The target is the putative F420H(2)-dependent quinone reductase Mb1584 from Mycobacterium bovis.

Target sequence: MPLSGEYAPSPLDWSREQADTYMKSGGTEGTQLQGKPVILLTTVGAKTGKLRKTPLMRVEHDGQYAIVASLGGAPKNPVWYHNVVKNPRVELQDGTVTGDYDAREVFGDEKAIWWQRAVAVWPDYASYQTKTDRQIPVFVLTPVRAGG

Starting binder sequence: MKKKKKEKLLKKLEEKKKNFEDFEKALDIYFKSGGKEPSPLFSYLKRHGLDMTAYAAVEYFNDIMSELDDMIEEVKEELKR

Predicted complex (target, then binder):
């Protein structure tokens, strides 16, 4: 089932404009950050039930994606981390293709592999980890399969 | 929470929201310049005790401003009842 509900746009103009451009262009505009491709993640707000859209770095391998709860190295997890923990069914738009995914937080050796892939796409992640004692969470997103 | 306490909380939250207007202006200047330095963005961040890149600041402030908006909306809905 696709996610449904009222969309809660970001109050920060820059973030809202990027997400809206990505979504409304059907994934043909707003798809980059400093020349690197991004995806548009949709989560269900843990407190509000409203849909939140967050552009995140595109970290893809063999049809799975990683999303990295770095919050720029801040000492707390981003709100979307808590949204995903409460409701691990998310939507991901990758350019012109949109689908539903189940999120699973990864640890240990699996996390290390995906972390290396994430840093390869966005090297700043390594710098963010040096700024915090928090172990920056990584989720792996697996496509929801129709009919199984 | 009593109606008067909710009204005081709402005023406090909206005051906090207003404090982000200077961040919005500084961020707008930075991106409209094409990322030119020096920039009022980094002066703003430094005054608030933050040592961040522009995109890290976008993530950080987007997150806290979104939480603040949710709190404001919740209190407003409670006051309508």
């Amino acid at each position: 089932m696709p996610l449904s509900g009222e969309y809660a746009p970001s109050p920060l103009d820059w973030s809202r404009e990027q997400a809206d451009t990505y979504m409304k262009s059907g994934g043909t505009e707003g798809t980059q950050l400093q020349g690197k491709p991004v995806i548009l993640l949709t989560t269900v707000g843990a407190k509000t039930g409203k849909l939140r859209k967050t552009p995140l770095m595109r970290v893809e391998h063999d049809g799975q994606y990683a999303i990295v709860a770095s919050l720029g190295g801040a000492p707390k997890n981003p709100v979307w981390y808590h949204n995903v923990v409460k409701n691990p069914r998310v939507e991901l738009q990758d350019g012109t293709v949109t689908g539903d995914y189940d999120a699973r937080e990864v640890f240990g050796d699996e996390k290390a592999i995906w972390w290396q892939r994430a840093v390869a796409v966005w090297p700043d992640y390594a710098s963010y980890q040096t700024k915090t004692d928090r172990q920056i969470p990584v989720f792996v997103l697996t496509p929801v399969r129709a009919g199984g | 929470m009593k109606k008067k306490k909710k009204e005081k909380l709402l005023k406090k939250l909206e005051e906090k929201k207003k404090n982000f207007e200077d961040f919005e202006k500084a961020l707008d200047i930075y991106f409209k310049s094409g990322g030119k330095e020096p920039s009022p963005l980094f002066s703003y961040l430094k005054r608030h005790g933050l040592d961040m890149t522009a995109y890290a600041a976008v993530e950080y402030f987007n997150d806290i401003m979104s939480e603040l908006d949710d709190m404001i909306e919740e209190v407003k809905e409670e006051l309508k009842r």

All structures and binding changes described here are computed predictions rather than measurements.

## Variant 1

Does Lys4Glu + Glu24Asn + Thr53Asp in the binder favour or disfavour complex formation?

Prediction: It is slightly favoured, and this variant becomes the baseline, the design on which further mutations build. Asn24 removes a negative charge beside target Asp13, keeps the hydrogen bond to that residue's backbone and adds one to the backbone of target Pro11. Asp53 hydrogen-bonds to target Tyr128, which threonine only grazed, although it sits near the target's negative Asp124. Position 4 makes no lasting contact, so the gain probably comes from 24 or 53.

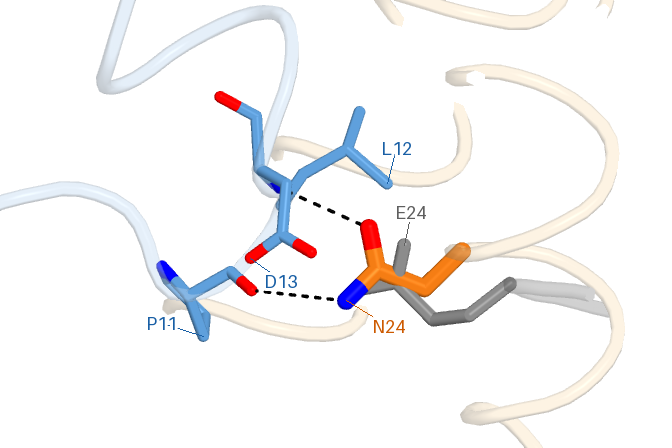
Glu24Asn beside target Pro11, Leu12 and Asp13, with the old side chain gray, the new one orange and target residues blue. Dashes in these pictures mark polar contacts in a single prediction; the text follows the consensus of the predictions, so the two can differ.

## Variant 2

What does Asn24Leu + Ala54Asn do to the interaction?

Prediction: It loosens it, so the baseline stays. Leu24 still touches target Leu12, but its nonpolar side chain cannot hydrogen-bond to the target backbone. That loss may outweigh the new bond from the backbone of Asn54 to target Gln34.

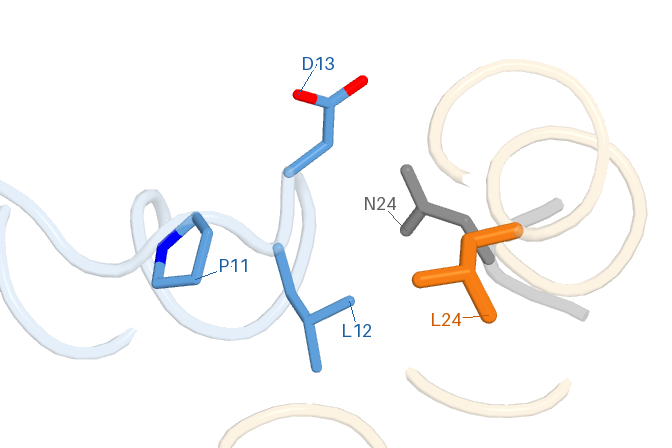
Asn24Leu with target Pro11, Leu12 and Asp13.

## Variant 3

Is binding tighter, looser or the same with Asn24Met + Asp53Phe + Ala56Trp?

Prediction: Far looser, and the mutations are dropped. The binder cannot be placed reliably, so any explanation is tentative. Met24 and Phe53 lack their predecessors' hydrogen-bonding groups, and Trp56 may be too large where alanine rested against target Tyr128.

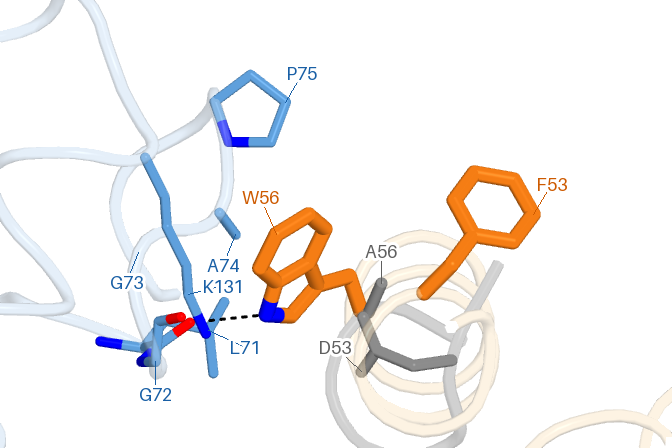
Ala56Trp and Asp53Phe near target Leu71, Ala74 and Lys131, with the old binder overlaid on the new pose.

## Variant 4

Does Asp63Asn + Glu74Val improve binding?

Prediction: Yes, and this becomes the baseline. Like the aspartate, Asn63 lies against target Leu71 and Pro78 and hydrogen-bonds to the backbone of target Val79. A neutral amide may suit this nonpolar patch better than a charge. Val74 gives up a salt bridge to target Lys47, while the backbone of binder Ser66 gains a hydrogen bond to target Arg52. Neither mutation can be credited alone.

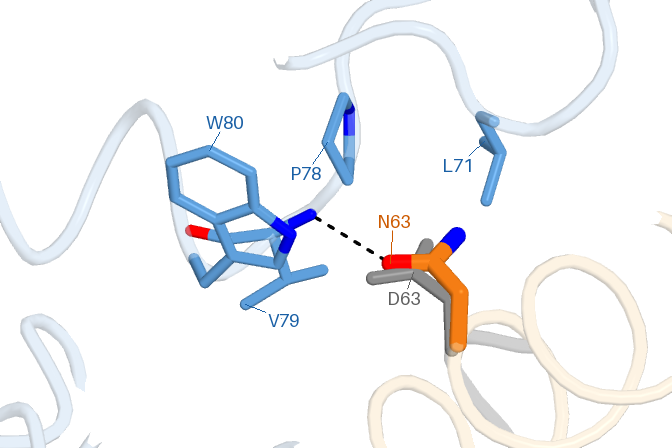
Asp63Asn with target Leu71, Pro78, Val79 and Trp80.

## Variant 5

Is complex formation favoured or disfavoured by Tyr55Phe + Asn62Phe + Ser66Tyr?

Prediction: Disfavoured, so the baseline stands. Phe55 keeps contact with target Leu33, Met57 and Trp122 but loses tyrosine's hydrogen bond to the Met57 backbone. Phe62 likewise loses a bond to target Ser10. Tyr66 reaches target Val79 and bonds to target Asn83, apparently without making up the difference.

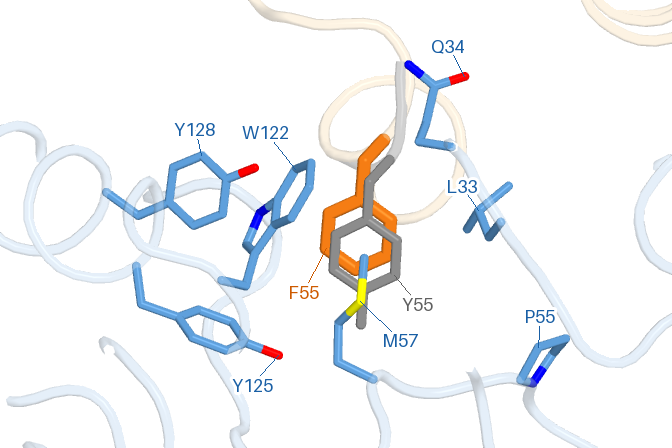
Tyr55Phe among target Leu33, Met57, Trp122 and Tyr128.

## Variant 6

How does Tyr55Asn + Glu59Val + Asp70Arg affect the interaction?

Prediction: It loosens it greatly, and none of these mutations is kept. No dependable bound arrangement emerges, leaving only the old contacts as clues. Asn55 offers less nonpolar surface than tyrosine, and Val59 cannot repeat glutamate's hydrogen bond to target Ser70. Arg70 replaces the salt-bridge partner of target Arg52 with a charge likely to repel it.

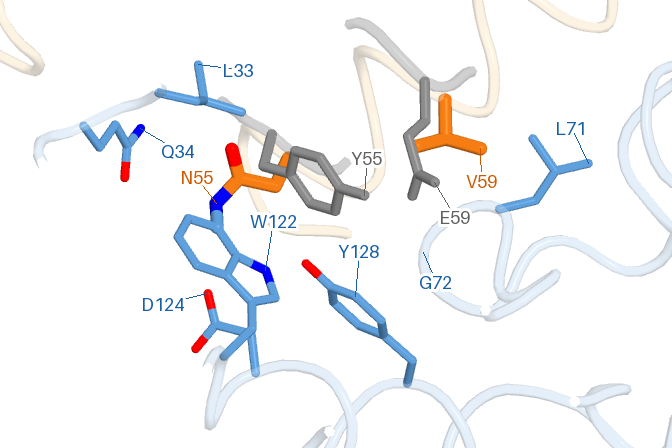
Tyr55Asn and Glu59Val with target Leu33, Leu71 and Trp122.

## Variant 7

What is the verdict on Met71Glu + Arg81Gln: tighter, looser or the same?

Prediction: About the same, leaving the baseline unchanged. Neither original residue holds on to the target. Glu71 only brushes target Lys47 and Gln81 has no stable partner, which probably explains the indifference.

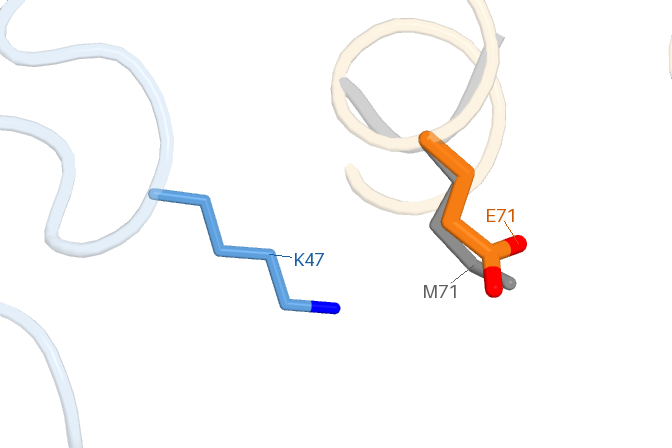
Met71Glu near target Lys47.

## Variant 8

Does Tyr55Gly + Ser66Ile + Glu73Asp improve binding?

Prediction: No, it is roughly neutral, and the baseline stays. Gly55 gives up tyrosine's hydrogen bond and most of its packing, whereas Ile66 settles against target Pro11, Arg52 and Val79. Asp73 preserves the salt bridge to target Lys50. A gain at 66 may be offsetting a loss at 55.

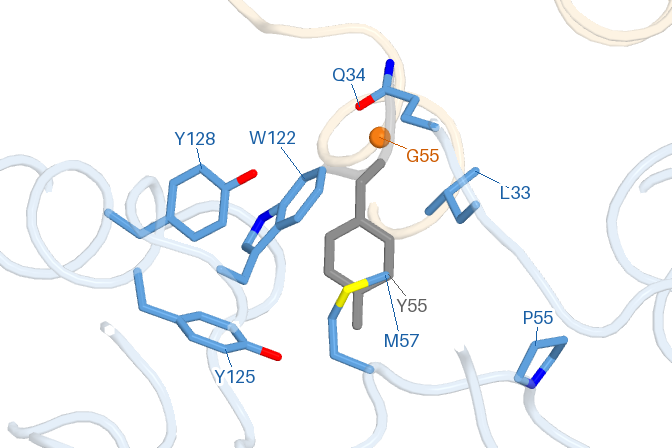
Tyr55Gly with target Leu33, Gln34, Met57 and Trp122.

## Variant 9

Does Asn24Glu + Tyr55Phe + Asn62Phe favour or disfavour the complex?

Prediction: It disfavours it, and the variant is set aside. Glu24 bonds to target Ser10 and the Trp14 backbone in place of the target's Pro11 and Asp13 backbone. Both phenylalanines again lose the original side-chain hydrogen bonds. They also occur in variant 5, which casts suspicion on the pair without separating their effects.

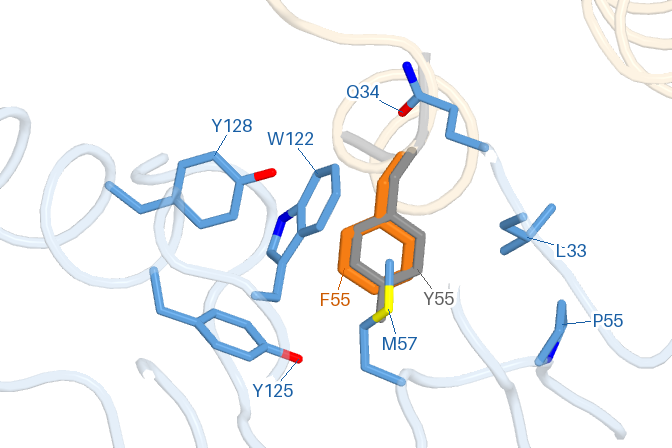
Tyr55Phe beside target Leu33, Met57, Trp122 and Tyr125.

## Variant 10

What does Tyr55Val + Ser66Val + Glu73Asp do to the interaction?

Prediction: It tightens it, and all three mutations join the baseline. Val55 loses tyrosine's hydrogen bond but nestles against target Leu33, Gln34, Met57 and Trp122. Val66 trades a backbone hydrogen bond for packing against target Arg52 and Val79. Asp73 stays paired with target Lys50 and touches target Thr48. Variant 8 also has Asp73, so the advantage over it lies with one or both valines, plausibly because Val55 fills space that glycine leaves empty.

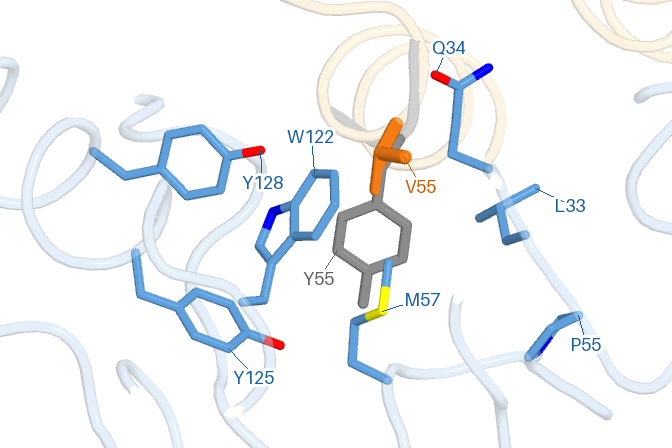
Tyr55Val among target Leu33, Gln34, Met57 and Trp122.

## Variant 11

Does Asn24Asp + Asp28Phe + Asn62Ser leave binding tighter, looser or the same?

Prediction: Much the same, so it is not carried forward. Phe28 removes a negative charge near target Asp13 and Glu17 and meets target Trp14. Asp24 keeps its bond to the target backbone but puts a new negative charge beside Asp13, so the effects may cancel. At 62, serine hydrogen-bonds to target Ser15 instead of Ser10.

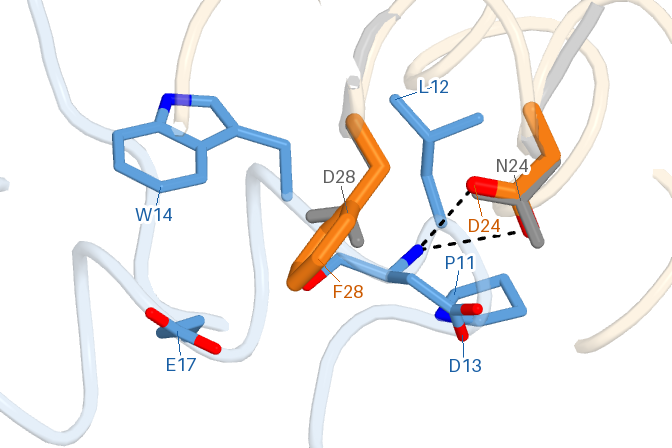
Asn24Asp and Asp28Phe with target Leu12, Asp13, Trp14 and Glu17.

## Variant 12

Is binding improved by Asp28Thr + Met71Glu + Glu77Lys?

Prediction: No, it is about neutral, and the baseline remains. Thr28 also removes the charge near target Asp13 and Glu17, but makes little contact. Position 71 still only skims target Lys47, and Lys77 brings a positive charge near target Lys50, perhaps exchanging one repulsion for another.

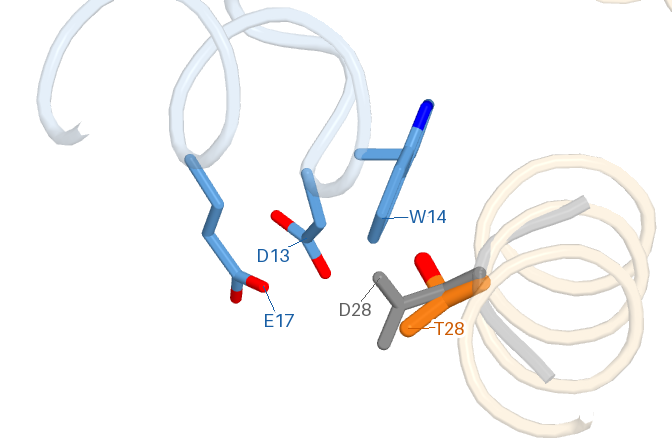
Asp28Thr near target Asp13, Trp14 and Glu17.

## Variant 13

Is complex formation favoured or disfavoured by Lys2Ser + Leu27Ile + Pro38Ala?

Prediction: Neither; it is essentially unaffected, and the baseline is kept. Ile27 leans on target Trp14 where leucine met target Leu12, seemingly an even trade of nonpolar contacts. Binder loop positions 2 and 38 have no persistent target contact before or after.

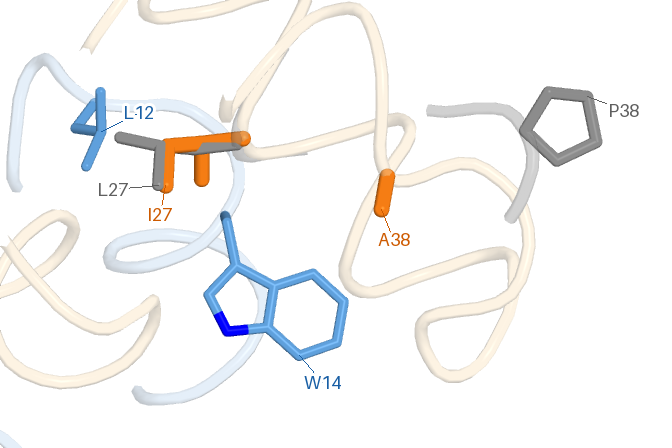
Leu27Ile and Pro38Ala, shown with target Leu12 and Trp14.

## Variant 14

How does Lys17Met + Glu77Lys change the interaction?

Prediction: Not notably; the interaction holds, and so does the baseline. Met17 rests against target Pro11, which lysine hardly reached, while Lys77 again approaches the like-charged target Lys50. These effects may be small or may offset each other.

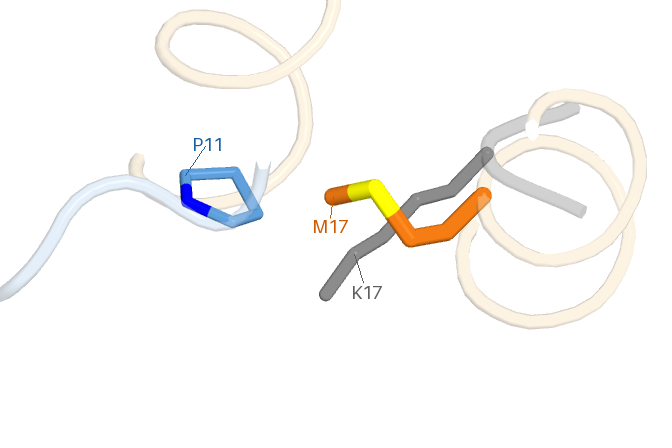
Lys17Met beside target Pro11.

## The resulting design

Which design fares best overall?

Prediction: Variant 10, which is expected to bind far better than the starting binder. It carries Lys4Glu + Glu24Asn + Thr53Asp + Tyr55Val + Asp63Asn + Ser66Val + Glu73Asp + Glu74Val.

Final binder sequence: MKKEKKEKLLKKLEEKKKNFEDFNKALDIYFKSGGKEPSPLFSYLKRHGLDMDAVAAVEYFNNIMVELDDMIDVVKEELKR

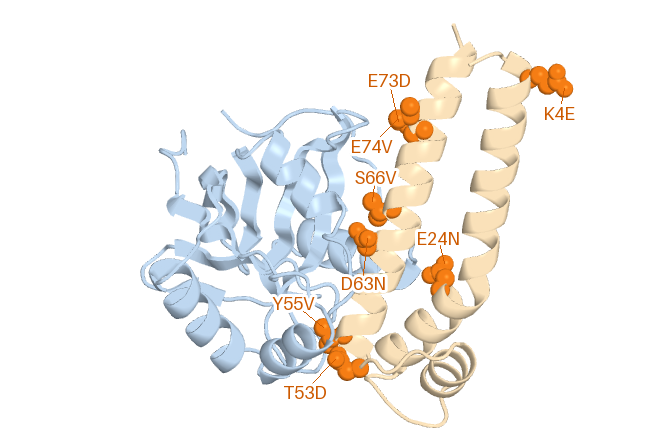
The whole final complex, with the target pale blue, the binder pale orange and side chains that differ from the start as orange spheres.

## What does this target want from a binder?

Because the mutations come in groups, preferences at single positions are inferences. On the binder's first helix, the predictions favour a short hydrogen-bonding residue at 24, such as asparagine, facing the backbone of target Asp13. Nonpolar side chains at 27 and 31 cover target Leu12, Trp14 and Leu33.

Along the binder's third helix and the preceding loop, they favour Asp53 and a small Ala56 against target Tyr128. Compact nonpolar valines suit 55, by target Met57 and Trp122, and 66, by target Val79. Neutral hydrogen-bonding side chains suit 62 and 63, while acidic ones at 70 and 73 pair with target Arg52 and Lys50.

The predictions disfavour combinations that make 24 nonpolar, put bulky aromatics at 53 and 56, or place phenylalanine at both 55 and 62. They also weigh heavily against arginine at 70 combined with Asn55 and Val59. Mutations at peripheral binder positions such as 17, 71, 77 and 81 show little predicted benefit.